User: I'm looking at a mostly nonpolar patch on a bacterial flavoprotein, WrbA, edged with charge of both signs. A binder has to cover the greasy part without stranding its own polar groups, and still answer the acids and arginines around it. Here are the two chains.
Target, WrbA: MSPAKTLLIVYHSQSGNTERLARCVAEGASEAEGVSVRCLRAFDAGVDDLARCDGLLLGTPENFGTMSGALKDFFDRTFYPLEGQLTGLPYAVFVSAGNDGTNAVREIGRIANGYGWREVAPACIARGEVTETHLGECRDLGRAMAEGLAMGVF
Starting binder, an 88-residue minibinder: DEEEEELEFTKEVFKEYLEVVKKKFQKFIDHYEEHGDEDSQEEYQKGFKMFGKVVHGLKHATPEEFEELKEDVKEFVEFVEEYIEENQ

Folding the sequences together gives this model.
């Protein structure tokens, strides 16, 4: 079957922690049939990537109580060119944080509301050192997101 | 040819189970969007994870795995129904 749906994973990683989470998200998502998984660093993703996806997963460390500058830059570059065109896009967030991560999720949520995106799962937050449990949760998130897209649930 | 017919019947049953899971998950998401809050997030996340595993299992199951997958579907359906009742 042709790939009918595209799941885009956009992330930034400073220390490698978020990249480890993103790899597991991509691994889980790739288990689904009928979904093309694209995993890009935020600086490498742009308007064309976002415009073509059917679902979105956003990954960032929480730095200084907020999302990475790279992920913010992705939003700054893509919002106005695509304004009004992505209403209803299903998304979810994964975060690597010291001991919190919730403010990064909240601020991403404010921006997502501006695009009209649909948060289909609560954020996965890995606090402290990244563990096998955190990696498994990200793999599960990717799988469920991709399978939901393939079945047309969202 | 008897083995092939059995396999085809099994695939049709799995498709019926996939439709059950799909419809239940749709209700699960819709409920979370309308009623979800910080207190319900952890349980919602569990259900989201169960969905992915059950669907993946059903799509890749052998006939030998069928009985276990029926139980997994039942568990998912019951989880969603309980979640909705408890998070009105």
């Amino acid at each position: 079957m042709s790939p009918a749906k595209t799941l885009l994973i956009v992330y930034h990683s400073q220390s490698g922690n978020t990249e480890r989470l993103a790899r597991c998200v991509a691994e889980g998502a790739s288990e689904a049939e009928g979904v093309s998984v694209r995993c890009l660093r935020a600086f490498d993703a742009g308007v064309d990537d976002l415009a073509r996806c059917d679902g979105l997963l956003l990954g960032t460390p929480e730095n200084f109580g907020t999302m990475s500058g790279a992920l913010k830059d992705f939003f700054d570059r893509t919002f106005y060119p695509l304004e009004g065109q992505l209403t209803g896009l299903p998304y979810a967030v994964f975060v690597s944080a010291g001991n919190d991560g919730t403010n990064a999720v909240r601020e991403i949520g404010r921006i997502a509301n501006g695009y009209g995106w649909r948060e289909v799962a609560p954020a996965c937050i890995a606090r402290g050192e990244v563990t096998e449990t955190h990696l498994g949760e990200c793999r599960d998130l990717g799988r469920a997101m991709a399978e939901g897209l393939a079945m047309g649930v969202f | 040819d008897e083995e092939e017919e059995e396999l085809e019947f099994t695939k049709e049953v799995f498709k019926e189970y996939l439709e059950v899971v799909k419809k239940k998950f749709q209700k699960f998401i819709d409920h979370y969007e309308e009623h979800g809050d910080e207190d319900s997030q952890e349980e919602y996340q569990k259900g989201f994870k169960m969905f992915g595993k059950v669907v993946h299992g059903l799509k890749h199951a052998t006939p030998e795995e069928f009985e276990e997958l029926k139980e997994d579907v039942k568990e998912f359906v019951e989880f969603v129904e309980e979640y909705i009742e408890e998070n009105q």
How does the starting design meet that surface?

Expert: With two helices. On helix 1, the binder's L18, F25 and I29 lie against target M151, V153 and F154, while D30 and E33 pair with target R118. On helix 2, F48 and F51 cover a nonpolar stretch that includes target A144 and M151, Y44 hydrogen-bonds to the backbone of target V120, and K49 and K59 pair with target D140 and E147. Every structure here, and every gain, loss or tie, is a computed estimate, not a measurement; whether any of these designs really binds is unknown. This design is our first reference.

User: Would E to L at position 33 strengthen how the binder grips the target?

Expert: No, binding is predicted to stay roughly where it was. On helix 1, E33 pairs with target R118; L33 still lies against that arginine but cannot pair with its charge. Binder D30 also pairs with R118, which may cushion the loss, and Q45 picks up target P122. The reference keeps E33.

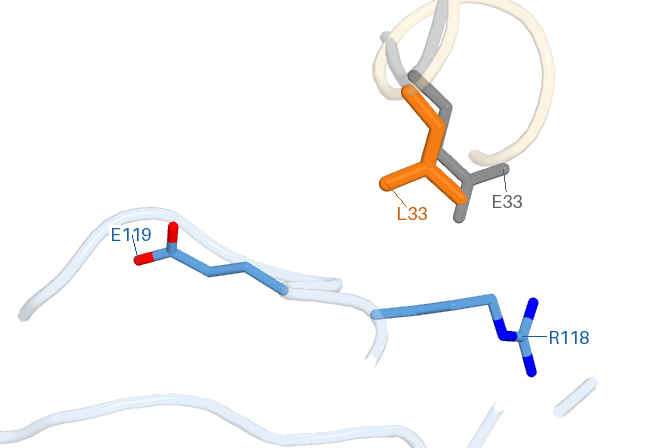
Close-up of E to L at position 33, old side chain gray, new one orange, with target residues R118 and E119 in blue. Each close-up shows one of several predicted models, with close polar atoms joined by dashes; the description keeps to bonds found in a majority of the models.

User: Is a variant with K to R at position 22, Q to H at 26, Y to F at 44 and K to E at 49 likely to make the binder stickier toward the target?

Expert: No, it is predicted to be less sticky. R22 and F44 each lose a hydrogen bond to the target's backbone, at M151 and V120 respectively. H26 has only a faint contact with V153, and E49 sets an acid beside target D140, where K49 had paired with it. Like charges there probably hurt, but the four replacements came together, so none can be blamed alone. The reference is unchanged.

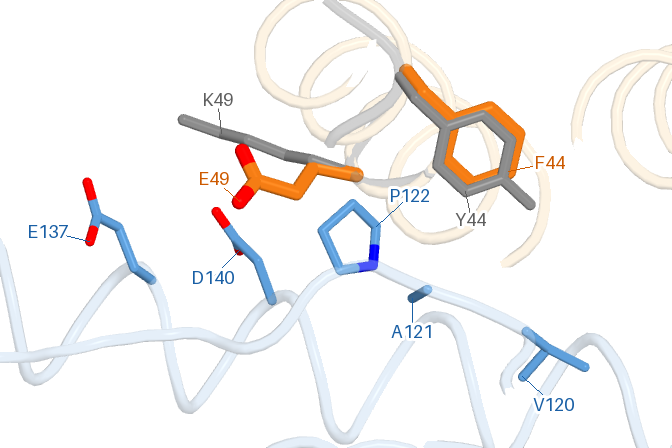
Close-up of Y to F at position 44 and K to E at position 49, with target residues V120, A121, P122, E137 and D140.

User: Tell me what K to Y at position 59 does to affinity for the target.

Expert: The prediction is that it lowers it. K59, on helix 2, forms a salt bridge with target E147. Y59 only grazes E147 and M151, and a new contact between Q45 and target P122 doesn't make up for it. A bulky ring that cannot pair with the acid is probably a poor exchange here. K59 stays.

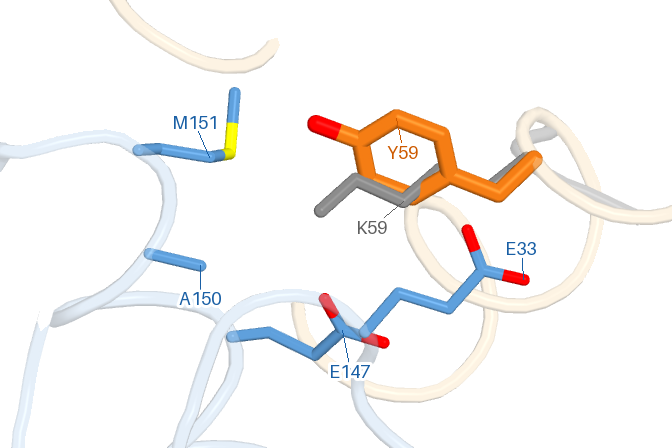
Close-up of K to Y at position 59, with target residues E33, E147, A150 and M151.

User: Does combining I to L at position 29, E to Q at 33, Q to P at 41 and K to N at 59 cost us anything in binding to the target?

Expert: No cost; binding is predicted to hold. L29 keeps target F154 and adds V120. Q33 stays against R118 and hydrogen-bonds to the backbone of E119, and P41 keeps P122. N59 loses the salt bridge with E147, yet the set as a whole breaks even. So that bridge may not be essential, and the small N may simply be easier to fit than a bulky Y. With no gain, the reference stands.

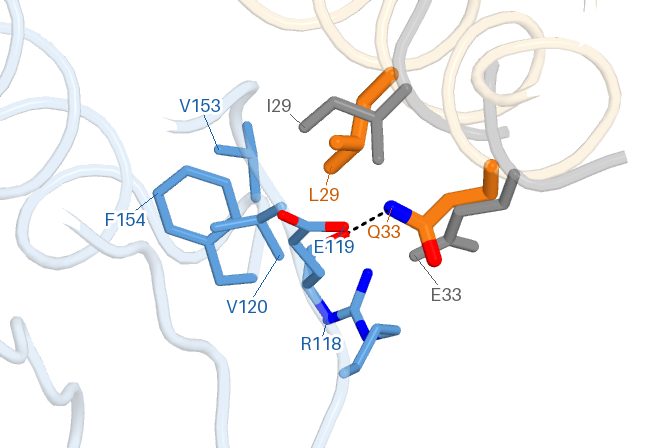
Close-up of I to L at position 29 and E to Q at position 33, with target residues R118, E119, V120, V153 and F154.

User: True or false: the variant with K to N at position 22, F to Y at 25, F to L at 48 and K to F at 59 would outperform the reference in binding the target.

Expert: False; it is predicted to underperform by a wide margin. The binder is modelled in a different place altogether: L48 now sits against target Y80 and P81, Y25 has slight contact with V47, and F59 lies by D48, A51 and R52. The original site has lost two aromatic side chains and two lysines at once, which may be why it no longer holds the binder. Which replacement matters most can't be told. None is kept.

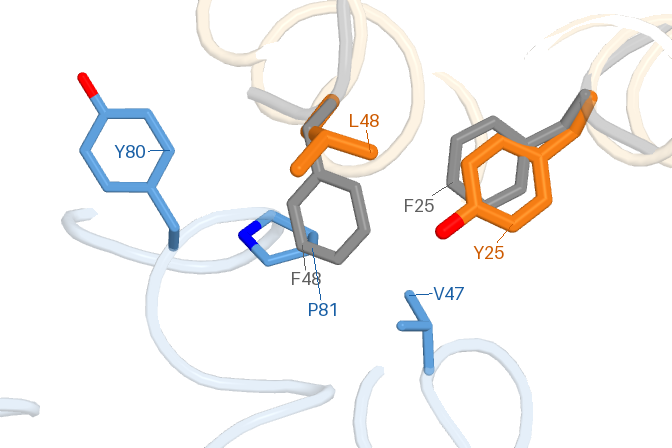
Close-up of F to L at position 48 and F to Y at position 25, the old binder laid onto the new pose, with target residues V47, Y80 and P81.

User: Does F to Y at position 25, on its own, leave the binding affinity of the binder intact?

Expert: No, predicted affinity drops. Y25 still touches target V153 and gains a hydrogen bond to the backbone of V120. But binder Y44 loses its own hydrogen bond to that same backbone, and F48 loses contact with V120. The added hydroxyl seems to displace good contacts rather than add to them. F25 remains in the reference.

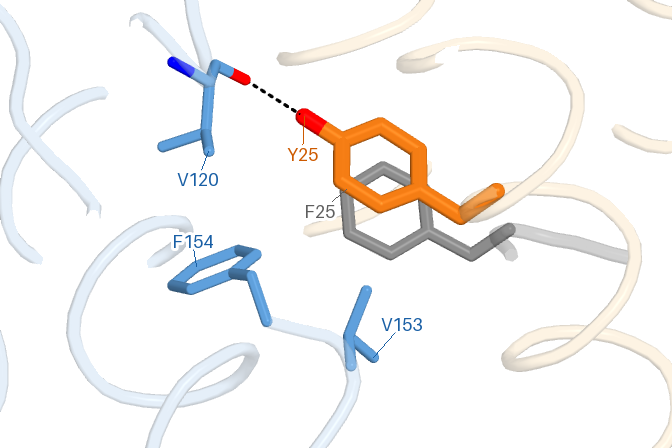
Close-up of F to Y at position 25, with target residues V120, V153 and F154.

User: Would D to H at position 30 strengthen the grip?

Expert: No, binding is predicted to stay about level. D30, on helix 1, pairs with target R118, and H30 has no lasting contact with the target. Binder E33 still pairs with that arginine, which plausibly covers the loss. D30 is retained.

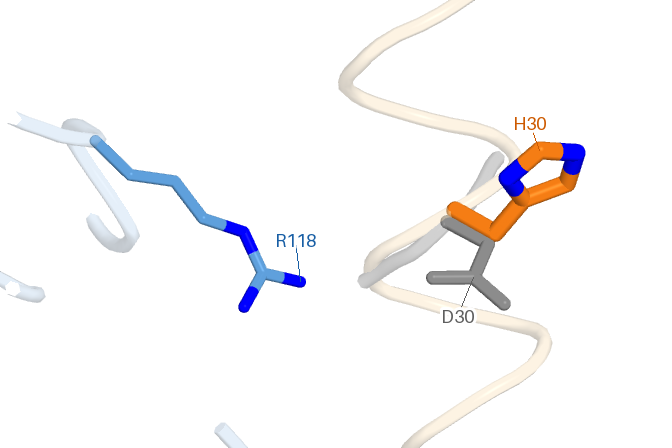
Close-up of D to H at position 30, with target residue R118.

User: Is the variant with Q to E at position 26, I to L at 29, E to Y at 33 and P to A at 63 likely to be stickier toward the target?

Expert: No, stickiness is likely unchanged. E26 keeps target V153, L29 touches V120 as well as F154, and Y33 still lies against R118 without the salt bridge. Position 63, on helix 3, has no steady target contact before or after. Most of the contact surface survives, which fits a tie. The reference stays put.

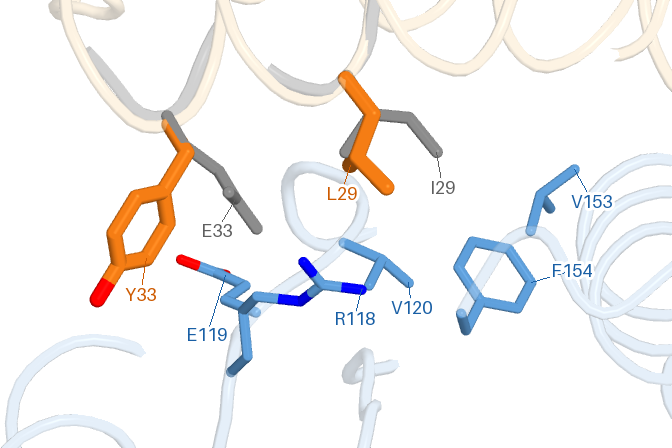
Close-up of I to L at position 29 and E to Y at position 33, with target residues R118, E119, V120, V153 and F154.

User: Tell me what F to K at position 25, F to M at 48, K to S at 49 and F to Q at 51 do together to affinity for the target.

Expert: They are predicted to lower it drastically; the model no longer places the binder reliably. In the reference, F25, F48 and F51 cover nonpolar target surface, from A121 and A144 to M151 and V153, and K49 pairs with D140. Putting K and Q where two of those rings sat probably strips out much of the greasy contact, though the four effects can't be separated. All four are dropped.

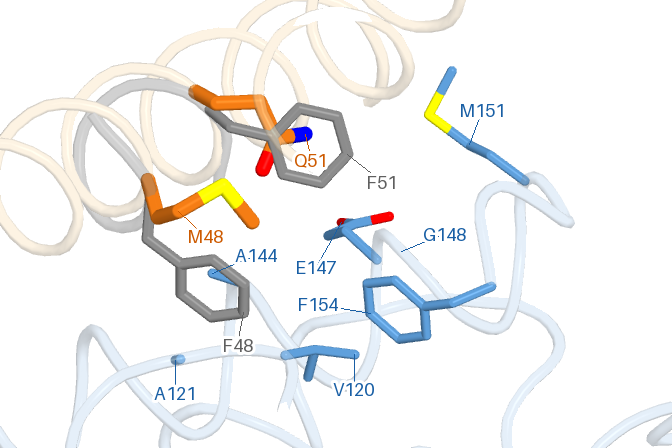
Close-up of F to M at position 48 and F to Q at position 51, the variant laid onto the earlier design's pose, with target residues V120, A121, A144, E147, G148, M151 and F154.

User: Does V to A at position 55 cost us anything in binding to the target?

Expert: No cost; binding is predicted to hold. V55, on helix 2, touches target E147 and M151; the smaller A55 keeps only E147. Binder Y44 also loses V120, while H60 gains target E33. The side chain at 55 probably contributes little. V55 stays in the reference.

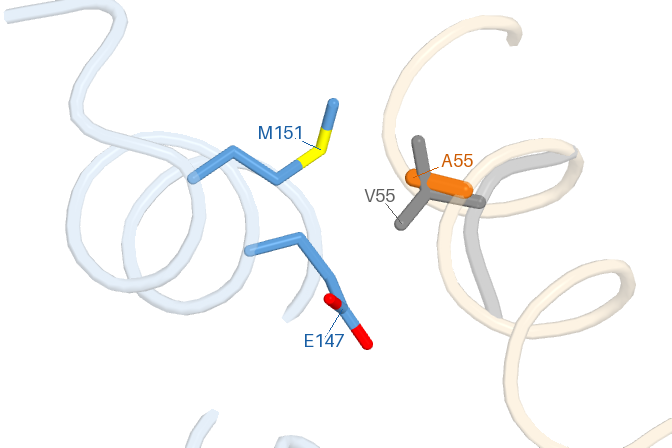
Close-up of V to A at position 55, with target residues E147 and M151.

User: True or false: the Q to M variant at position 45 would outperform the reference in binding the target.

Expert: True, it is predicted to outperform it. Q45, on helix 2, has only glancing contact with target P122, A123 and C124, whereas M45 sits firmly against P122 and L141. Some contacts go: Y44 with V120, F51 with A144, and the K49 salt bridge with D140. A nonpolar side chain likely suits this nonpolar spot better than a polar amide. M45 is carried forward, making this the new reference.

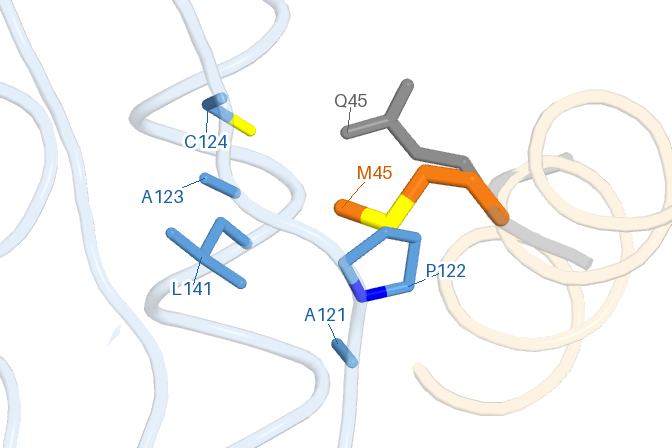
Close-up of Q to M at position 45, with target residues A121, P122, A123, C124 and L141.

User: Do F to L at position 25, E to F at 33, M to F at 45 and K to I at 59 leave the binding affinity of the binder intact?

Expert: No, predicted affinity drops a long way. L25 has little hold on target V153, and I59 loses the salt bridge with E147. F45 keeps P122 but trades L141 for E119 and A121, and F33 touches R118 and V120 without pairing. Binder K53 and H60 also lose polar links, to target D140 and E33. Losing so much charge pairing may contribute, but the set doesn't isolate a culprit. M45 stays, and none of these is adopted.

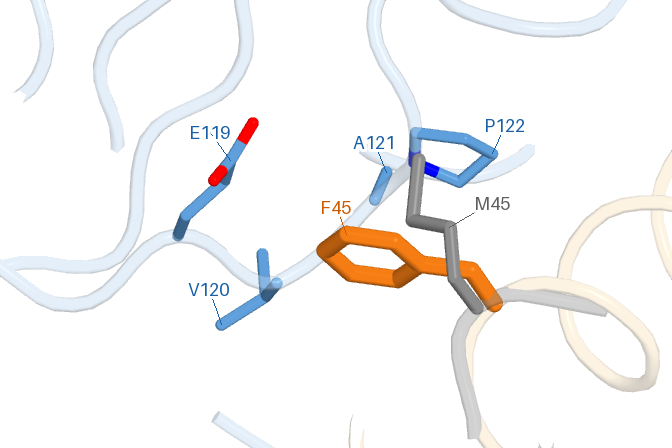
Close-up of M to F at position 45, the old binder laid onto the new pose, with target residues E119, V120, A121 and P122.

User: With M45 now in place, would V to A at position 55 strengthen the grip?

Expert: No, binding is again predicted to stay roughly level. A55 keeps target E147 and gives up M151, but binder K59 now reaches M151. That supports the earlier reading that this position asks for little. V55 is kept.

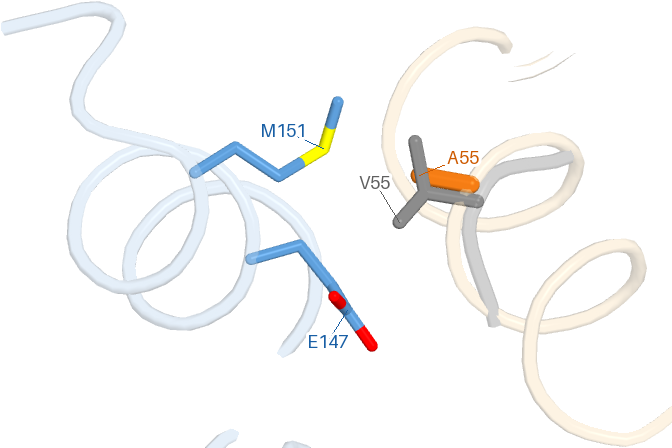
Close-up of V to A at position 55 in the design carrying M45, with target residues E147 and M151.

User: Is F to Y at position 51 likely to make the binder stickier toward the target?

Expert: No, it is predicted to be far less sticky. F51, on helix 2, touches target E147, G148 and M151. Y51 loses M151, and M45 loses L141. A hydroxyl is probably unwelcome in this largely nonpolar setting, though the contacts alone don't fully explain so large a drop. F51 stays.

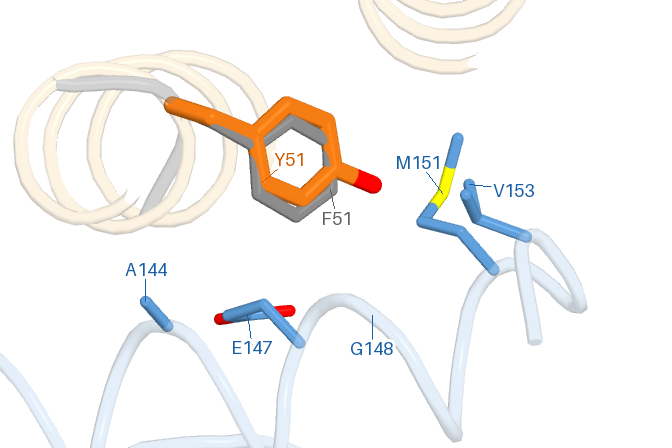
Close-up of F to Y at position 51, with target residues A144, E147, G148, M151 and V153.

User: Tell me what F to M at position 25 does to affinity for the target.

Expert: It is predicted to leave it unchanged. M25 keeps target V153 but not F154, while binder F51 gains V153. M is also large and nonpolar, so it can plausibly stand in for F here. A tie changes nothing, so the reference still has F25.

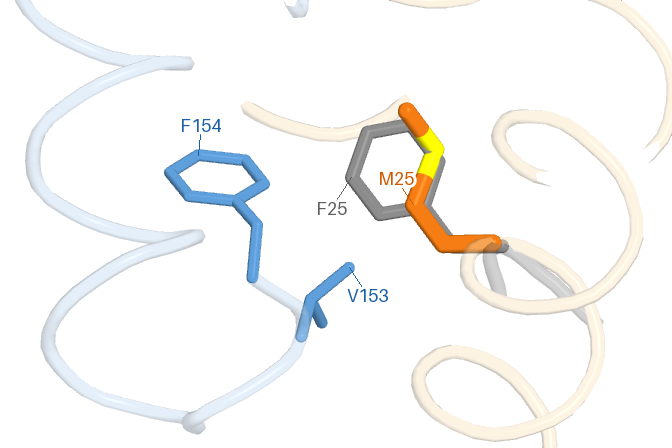
Close-up of F to M at position 25, with target residues V153 and F154.

User: Does the variant with L to F at position 18, Q to Y at 26, E to K at 33 and F to D at 51 cost us anything in binding to the target?

Expert: Yes, a great deal of binding is predicted to be lost, and the binder has no dependable placement. The reference has L18 and F51 on target M151, Q26 on V153, and E33 paired with R118. D51 would put a charge on greasy surface and near the acid E147, and K33 would face an arginine with like charge. Both look unfavorable, but neither is tested alone. All four are discarded.

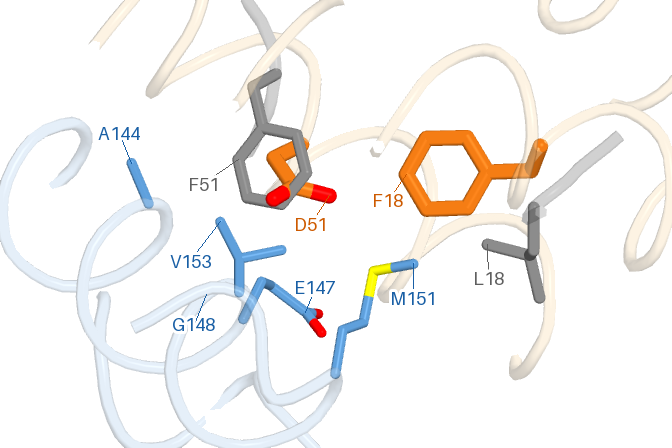
Close-up of F to D at position 51 and L to F at position 18, the variant laid onto the earlier design's pose, with target residues A144, E147, G148, M151 and V153.

User: True or false: the variant with F to M at position 25, I to L at 29, Q to E at 41 and K to V at 49 would outperform the reference.

Expert: True, it is predicted to outperform it. L29 now reaches target R118 and V120 as well as F154. M25 holds V153, E41 stays on P122, and V49 still touches D140. F51 gains V153, though F48 loses V120. K49 had already lost its salt bridge when M45 came in, so V49 may give up little. F to M at 25 merely tied alone, so the gain lies in the other three or in the combination. All four are carried forward alongside M45.

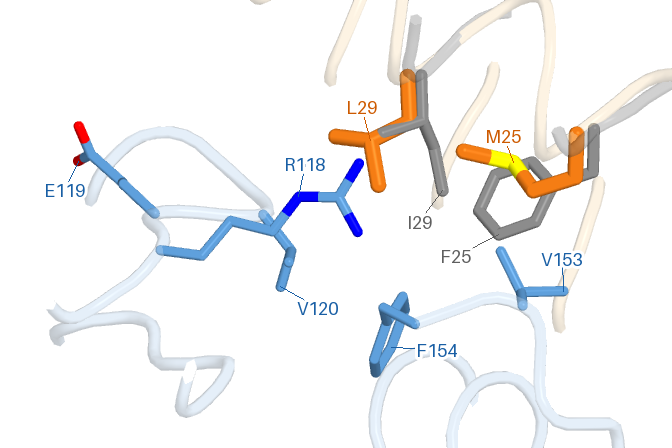
Close-up of I to L at position 29 and F to M at position 25, with target residues R118, E119, V120, V153 and F154.

User: Do K to R at position 22, M to I at 25, F to Q at 48 and G to D at 52 leave the binding affinity of the binder intact?

Expert: No, predicted affinity falls steeply, and the model can't settle on a placement. F48 covers target A121, A144 and F154, where a polar Q is probably a poor match. G52 lies close to R143, A144 and E147, with little room evident for a larger, charged side chain. The cause can't be narrowed further. The reference is unchanged.

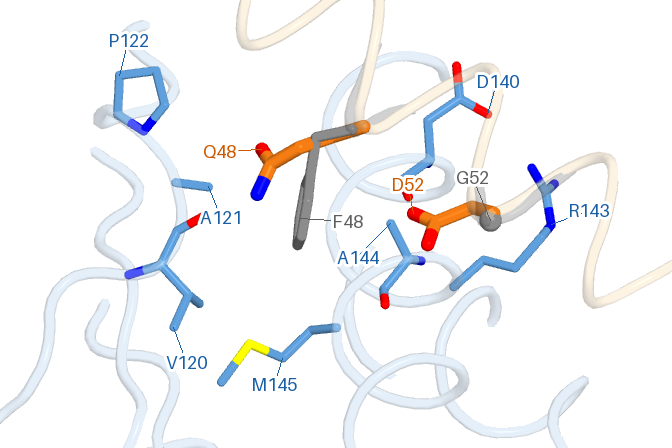
Close-up of G to D at position 52 and F to Q at position 48, the variant laid onto the earlier design's pose, with target residues V120, A121, P122, D140, R143, A144 and M145.

User: So which design ends up best, and what does this target want from a binder?

Expert: The best by prediction is the reference carrying M25, L29, E41, M45 and V49.
Final binder: DEEEEELEFTKEVFKEYLEVVKKKMQKFLDHYEEHGDEDSEEEYMKGFVMFGKVVHGLKHATPEEFEELKEDVKEFVEFVEEYIEENQ

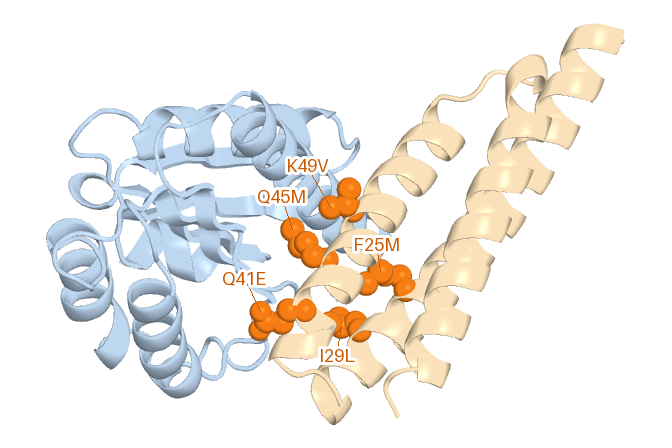
The whole final complex, target pale blue and binder pale orange, with the side chains that differ from the start shown as orange spheres.

The predictions favor a nonpolar core with a few well-placed polar contacts. Position 51 wants F: even Y, tested alone, is much worse. F is also the safe choice at 48, though L, M and Q there were tried only in sets that failed. Position 45 favors M over Q, against target P122 and L141. Position 25 accepts F or M but not Y, and 29 takes I or L.

Around that core, keep K22 and Y44 for their hydrogen bonds to the target's backbone; replacements there appeared only in losing sets. An acid at 30 or 33 can pair with target R118, but neither is strictly needed, since H30 and L33 each tie alone. K59 suits target E147, and Y is worse there. Position 55 tolerates A.

What to avoid is polar or charged side chains on the greasy surface, and probably acids facing target D140 or E147. Those last warnings rest on replacements made together, so they are leads rather than rules.